Interviewer: The target is a bacterial Roadblock/LAMTOR2 domain-containing protein: MEKIQQILKNLSQELPGYVAGAIVEGEEGLTVVEERKVPDIDVQISAAYSVESLKFQERIVSSLNSSDKPKFILSISNNYLIITQPINNSNFYLHIITNREKSSLGIIIALLSRYEQILNKAISDWVL

The starting binder is a nanobody: EVQLVESGGGLVQAGGSLRLSCVASGISSDIDFMAWYRQPPGNERDWVATIVDDITLYADSVKGRFTVSRDNAKNTLYLQMNSLEPEDTATYYCWDINNVIWGQGTLVTVSS

The predicted pose of the binder on its target:
């Protein structure tokens, strides 16, 4: 748990435009770890809804190719870029909110790709 | 086992320059996902710069003054620090993001 919190804290500092993030358990949509740079943003609520949205996306992708899986959902609002992605081989999800004006999708993808791998290992060590 | 050793810290006057090195030992193939952090006296550890693949990212406080780079042949990460200010005084750590490990740190003191 301490290692997972440290990983999310480092991501929060490194990702341009970071607003808030969470690691979410997929069965009940419960936030396990969170890091807010903007304290007024309730990342637990957004994370729970975004995990449900990703589950629907899994159904869509599966209907196209039964062995295929979504990599992430990107939601774009007037003010935010919001990414939710599964952490491979786990029942956990990474949920990140960024300020749209200060962030770049290319940088988000590059950092989150690497951080997902690191989180995958840390979660595996924690639950086993 | 991966170990990180920082070096190049010391005492420097404001406006001066220093180059920090972080040598990664053990097999991690290349140093394509690493960062510099610093801990000012009595404060928490703050992010300085990250290198991820071909992308470099900098904290606003060091942008334009600091440059992160790497030499894969030497398995070494560098931080070139120019136009140093007393506020840059800190212990500087390299961070291997892939292995989730810190180096031992190197102290930088910037005197006015």

How does it sit on the target?

Designer: Every structure and binding effect here is inferred by computation, not observed. Numbering runs sequentially along each chain, without an antibody scheme.

The site is mostly helical. The binder's Tyr37 and Trp47 in the framework and Thr50 in CDR2 hydrogen-bond to a polar patch of target Asn10, Gln13 and Glu14. Binder Asp32 and Asp53 form salt bridges with target Arg114, while binder Phe33, Val52 and Leu57 gather around target Leu111. In CDR3, Trp95 rests on target Asn10, Ile97 on target Tyr115 and Ile118, and Val100 on target Lys3 and Ile7.

Interviewer: After the replacement Phe33Leu in CDR1, how well does the nanobody bind?

Designer: Less well, the prediction says. Phenylalanine lies against target Leu111, Arg114, Tyr115 and Ile118, whereas leucine keeps only Arg114. It may give up that coverage without supplying anything in return. The starting design remains the parent sequence, on which candidates are built.

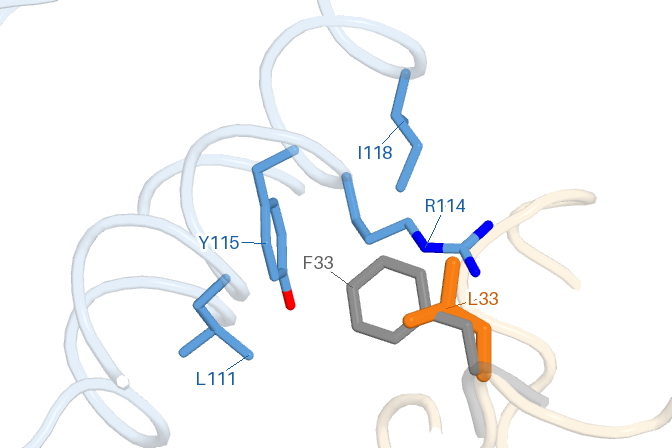
Phe33Leu, with the old side chain gray, the new one orange, and target Leu111, Arg114, Tyr115 and Ile118 blue. These views use one predicted model apiece and draw its polar contacts as dashes; the text goes by what most predictions agree on, which may be fewer bonds.

Interviewer: Does Ala35Ile, also in CDR1, strengthen binding?

Designer: No, predicted binding gets far weaker. Alanine just grazes target Glu14, and with isoleucine the nanobody cannot be placed reliably. A branched side chain probably crowds the polar patch.

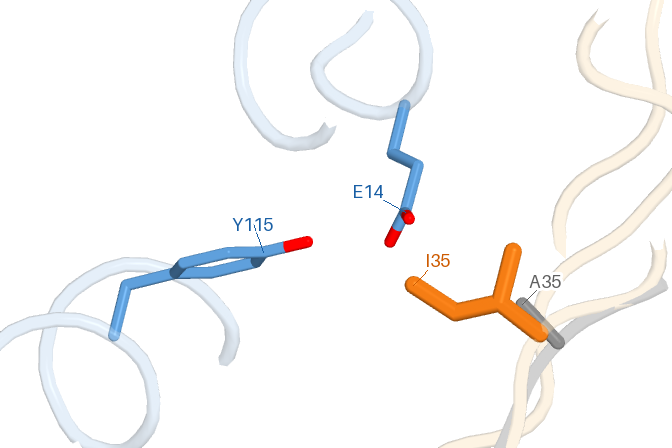
Ala35Ile overlaid on the parent pose, near target Glu14 and Tyr115.

Interviewer: Do Phe33Asn, Thr50Tyr and Leu57Arg together make the binder less effective?

Designer: Yes, it is predicted to be far less effective, with no dependable pose. Besides removing the ring at binder position 33, this candidate replaces a threonine bonded to target Glu14 and puts a charge where leucine meets target Pro16, Ile107 and Leu111. Any of these could be responsible.

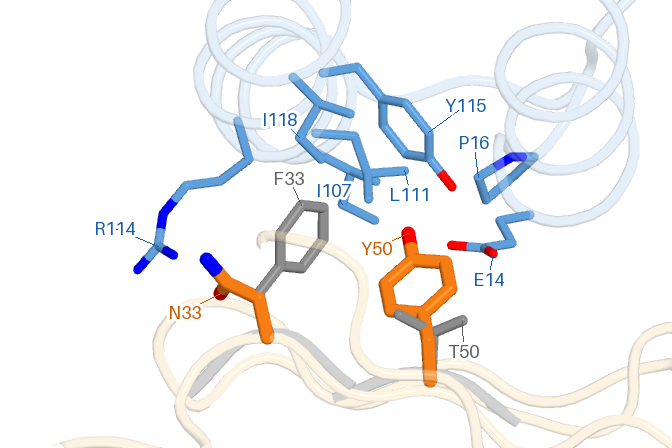
Thr50Tyr and Phe33Asn overlaid on the parent pose, with target residues including Glu14, Leu111 and Arg114.

Interviewer: How well does it bind after Ile55Leu in CDR2?

Designer: About as well as before, by prediction. Isoleucine brushes target Ala110, while leucine settles against target Ile107. Binder Leu57 meanwhile loses target Pro16, so the changes may cancel. The parent sequence stays.

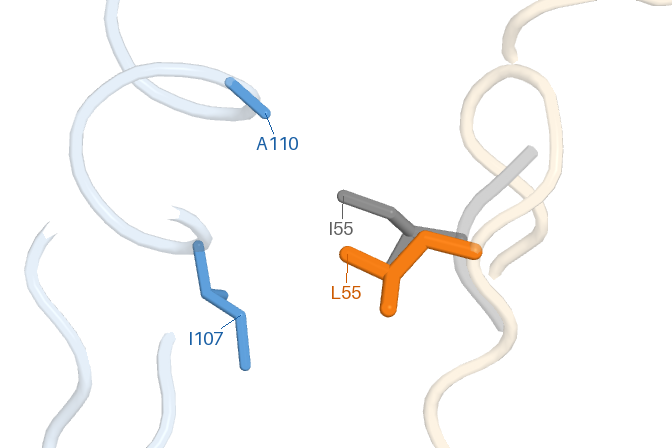
Ile55Leu beside target Ile107 and Ala110.

Interviewer: Does Phe33Ser strengthen binding?

Designer: Yes, it strengthens predicted binding, and this becomes the parent sequence. Serine gives up the ring's broad coverage but touches target Arg114 and hydrogen-bonds to it. Binder Trp95 gains a hydrogen bond to target Tyr115, though binder Ile97 loses target Ile118. A small polar residue may let its neighbours settle differently.

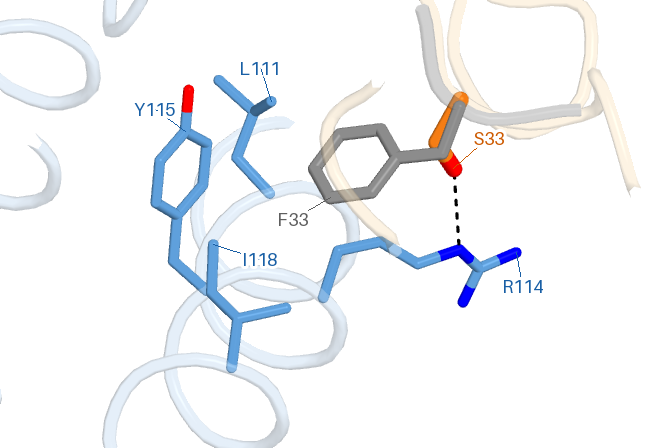
Phe33Ser among target Leu111, Arg114, Tyr115 and Ile118.

Interviewer: Do Ser33Ala, Trp95Phe and Ile97Val render it less effective?

Designer: Yes, far less effective in the prediction. Alanine cannot make serine's hydrogen bond to target Arg114, nor phenylalanine tryptophan's to target Tyr115, and binder Asp32 loses its salt bridge. Valine keeps target Tyr115 and adds Ile118. The lost polar contacts may outweigh that gain, but this candidate isolates no single cause.

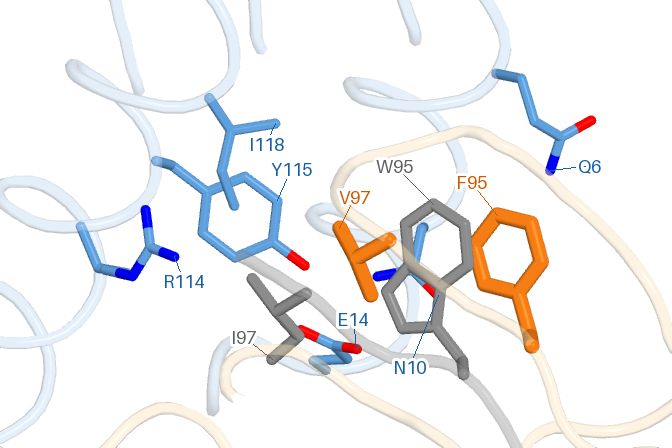
Ile97Val and Trp95Phe, with target residues including Asn10, Tyr115 and Ile118.

Interviewer: How does it fare with Ser29Asp, Ser33Ile and Met34Ile, all in CDR1?

Designer: It is expected to bind about as well, so none is kept. Binder Asp29 and Ile33 make no lasting contact, and Ile34 only skims target Glu14. The hydrogen bonds from binder positions 33 and 95 disappear, while binder Ile97 gains target Arg114. The contacts don't clearly explain why this comes out even.

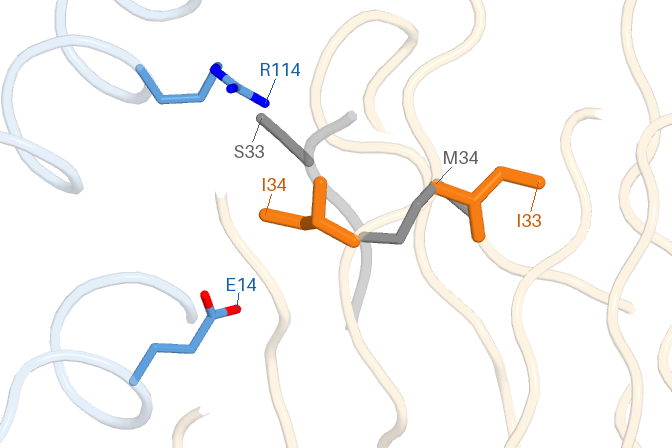
Ser33Ile and Met34Ile near target Glu14 and Arg114, with the parent overlaid on the new pose.

Interviewer: Does Trp95Leu strengthen binding?

Designer: No, computed binding gets much weaker. Tryptophan lies on target Asn10 and bonds to Tyr115, whereas leucine scarcely reaches target Asn10 and Glu14. Binder Tyr37 also loses its packing against both, which suggests that the large ring supports the surrounding interface.

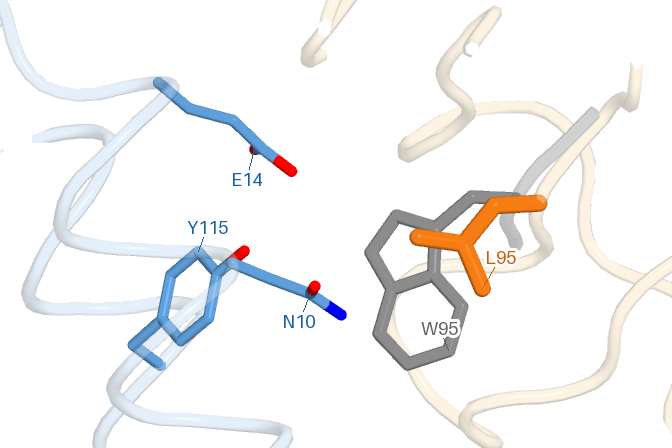
Trp95Leu beside target Asn10, Glu14 and Tyr115.

Interviewer: Does Ser33Gly make the binder less effective?

Designer: No, it is modelled as about equally effective, and serine stays. Glycine loses the contact with target Arg114, hydrogen bond included, while binder Ile97 picks up packing there. Serine's hydrogen bond therefore seems dispensable.

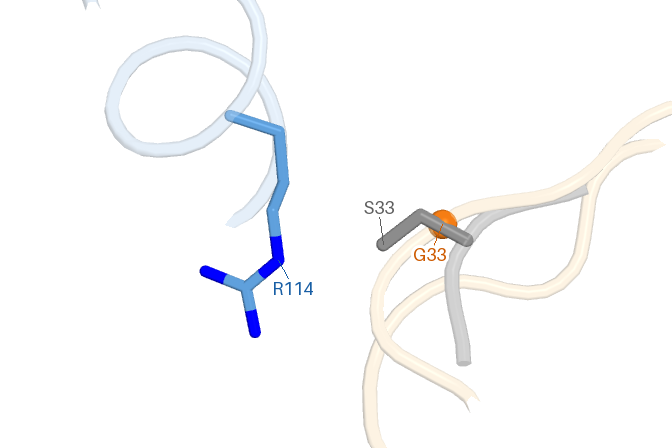
Ser33Gly beside target Arg114.

Interviewer: After Val52Leu and Thr56Leu in CDR2, with Asn98Asp in CDR3, how well does it bind?

Designer: Better, by prediction, and all three enter the parent sequence. Binder Leu52 extends from target Leu111 to Ala110 and Arg114, while binder Leu56 has no steady partner. Binder Asp98 forms a salt bridge with target Arg114, which asparagine hardly reaches, as binder Asp32 loses its own. Wider hydrophobic coverage and the new charge pair could both help, but their shares can't be separated.

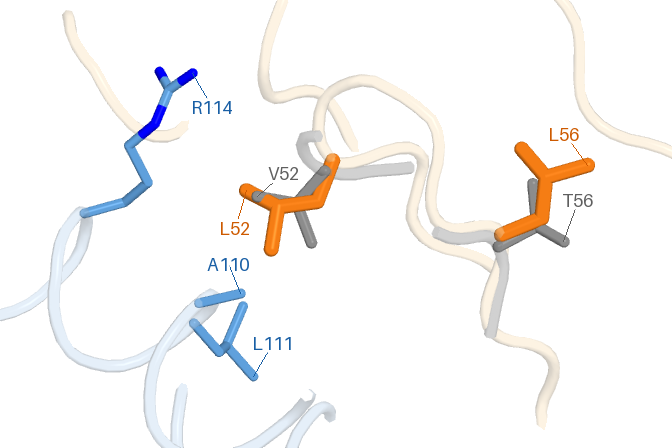
Val52Leu and Thr56Leu, with target Ala110, Leu111 and Arg114.

Interviewer: Do Ala35Ile, Thr50Tyr and Val100Met strengthen binding?

Designer: No, predicted binding is far weaker, and no trustworthy pose emerges. Binder Ala35 and Thr50 both sit by target Glu14, so enlarging them may crowd it. Methionine also replaces a valine lying against target Lys3, Ile7 and Ile118. Ala35Ile is very damaging alone in the starting design and might suffice here.

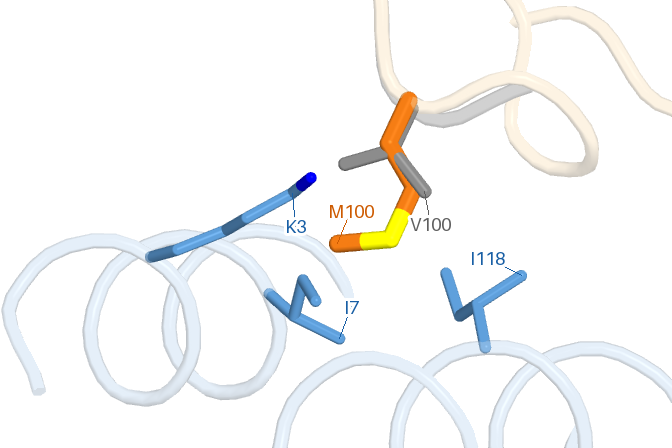
Val100Met overlaid on the parent pose, near target Lys3, Ile7 and Ile118.

Interviewer: Does Trp95Phe on its own render the binder less effective?

Designer: Yes, it is computed to be far less effective. Phenylalanine still meets target Asn10 but lacks the ring NH that bonds to target Tyr115. Binder Val100 also loses target Ile118, and binder Trp102 loses target Asn10. Being aromatic appears insufficient; tryptophan's size, its donor or both may matter.

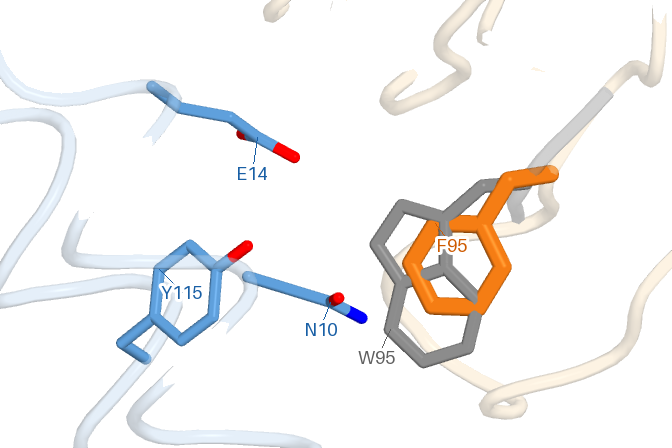
Trp95Phe beside target Asn10, Glu14 and Tyr115.

Interviewer: How well does it bind with Ala35Leu, Ile97Leu and Val100Thr?

Designer: Far less well, the prediction suggests, and its placement is uncertain. This candidate adds bulk near target Glu14, reshapes the side chain against target Tyr115, and brings a hydroxyl to target Ile7 and Ile118. Without a reliable pose, the contacts can't apportion the loss.

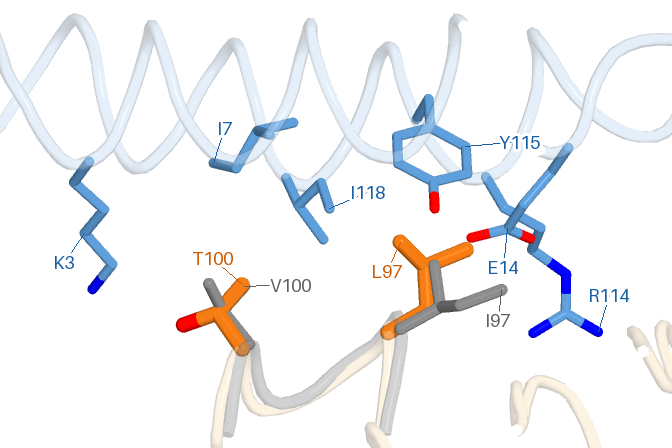
Ile97Leu and Val100Thr overlaid on the parent pose, with target residues including Ile7, Tyr115 and Ile118.

Interviewer: Does Val100Ala strengthen binding?

Designer: Yes, modelled binding is stronger, and the replacement is carried forward. Alanine keeps target Ile118 and trades packing against target Lys3 and Ile7 for a backbone hydrogen bond to that lysine. Binder Ile97 also gains target Arg114. The smaller side chain may let CDR3 sit closer.

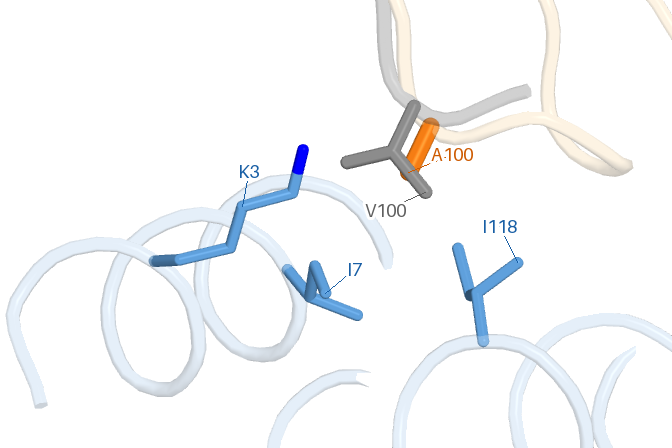
Val100Ala beside target Lys3, Ile7 and Ile118.

Interviewer: Is the binder less effective with Asp53Met in CDR2?

Designer: No, about equally effective by prediction, so aspartate stays. The salt bridge to target Arg114 gives way to a glancing touch. Binder Asp98 also pairs with that arginine, which may make the loss tolerable.

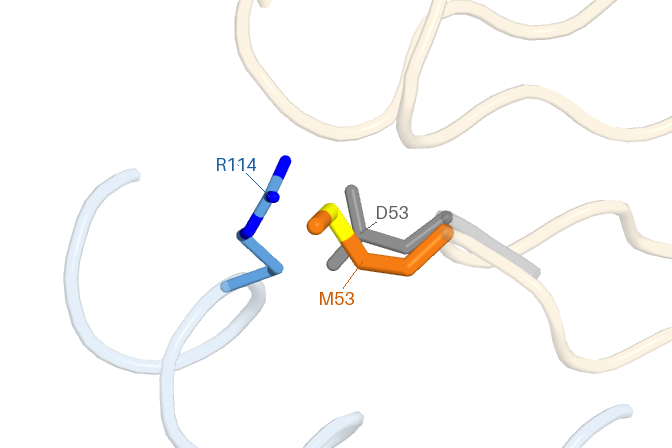
Asp53Met beside target Arg114.

Interviewer: After Ala35Leu alone, how well does it bind?

Designer: It is expected to bind far less well, and no convincing pose appears. Like isoleucine, leucine is much larger than alanine, which supports the inference that there is little room beside target Glu14.

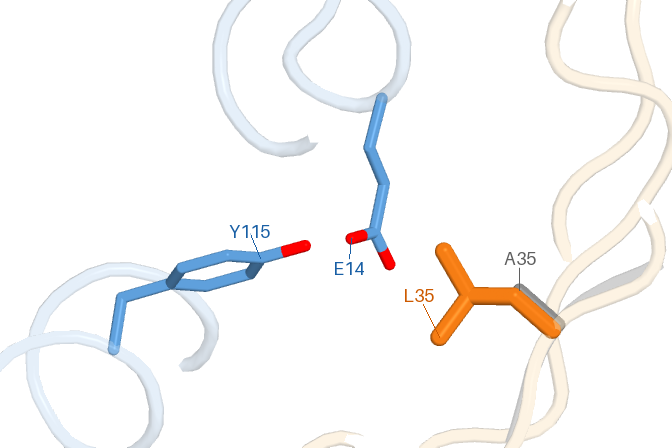
Ala35Leu overlaid on the parent pose, near target Glu14 and Tyr115.

Interviewer: Does Ser33Phe, restoring the original residue, strengthen binding?

Designer: No, predicted binding stays about the same, and serine remains. The ring lies against target Arg114 without a hydrogen bond, and binder Asp53 loses its salt bridge. Serine's earlier advantage apparently depends on the surrounding sequence.

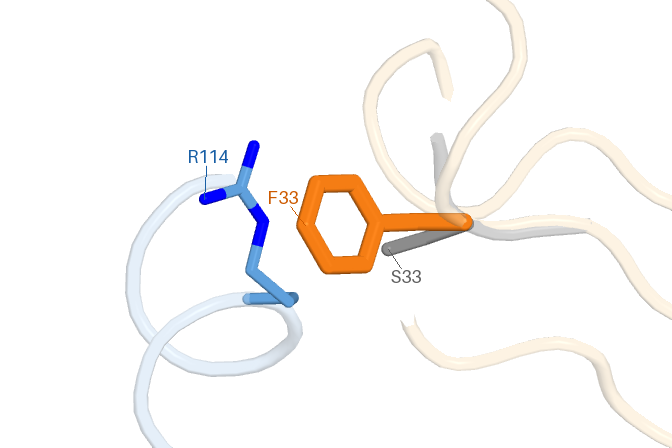
Ser33Phe beside target Arg114.

Interviewer: Does Ser33Leu make it less effective?

Designer: Yes, less effective in the prediction. Leucine touches target Arg114 but loses the hydrogen bond. Binder Asp53 and Ile97 lose their hold on that arginine, and binder Ala100 its bond to target Lys3. A regained salt bridge from binder Asp32 and a bond from binder Trp95 to target Glu14 seem not to compensate.

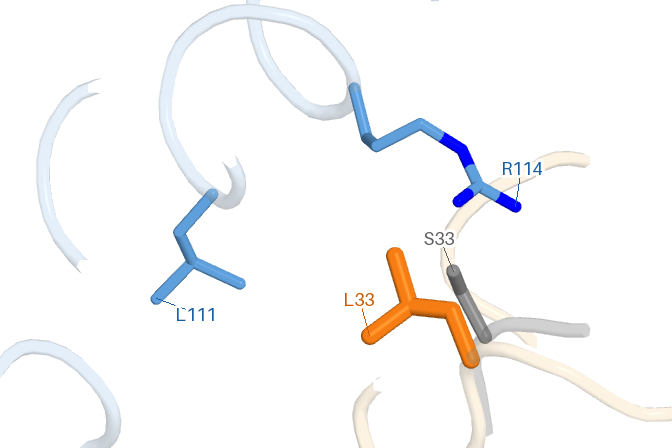
Ser33Leu beside target Leu111 and Arg114.

Interviewer: Which design comes out best overall?

Designer: The one carrying Phe33Ser, Val52Leu, Thr56Leu, Asn98Asp and Val100Ala. It is predicted to bind far better than the start, with a confidently modelled interface. Its sequence is: EVQLVESGGGLVQAGGSLRLSCVASGISSDIDSMAWYRQPPGNERDWVATILDDILLYADSVKGRFTVSRDNAKNTLYLQMNSLEPEDTATYYCWDIDNAIWGQGTLVTVSS

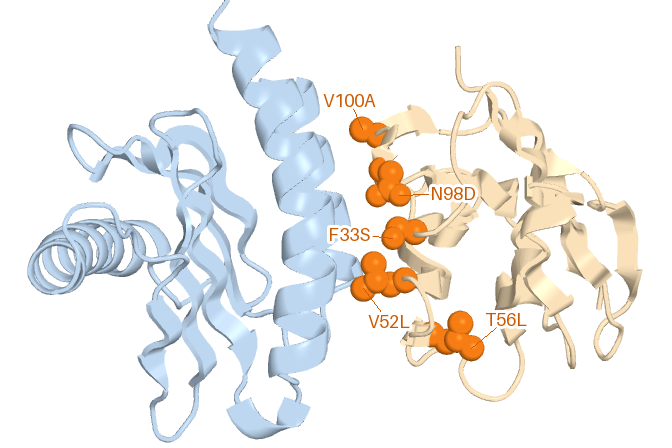
The whole final complex, with the target pale blue, the binder pale orange, and side chains that differ from the start as orange spheres.

Interviewer: What does this target want from a binder?

Designer: Around target Asn10, Gln13 and Glu14, the predictions favor binder Trp95, which also reaches target Tyr115, and a small Ala35. Binder Tyr37, Trp47 and Thr50 supply hydrogen bonds there, though none is varied alone.

Along target Ile107, Ala110 and Leu111, the favored design has aliphatic side chains at binder positions 52, 55 and 57. It meets target Arg114 with binder Ile97 and the acidic Asp98 and Asp53, the last apparently replaceable. Alanine beats valine at binder position 100, and serine or glycine suits position 33, although size alone doesn't explain the results there.

The predictions disfavor leucine at binder position 33 and, much more strongly, leucine or isoleucine at 35 and leucine or phenylalanine in place of Trp95.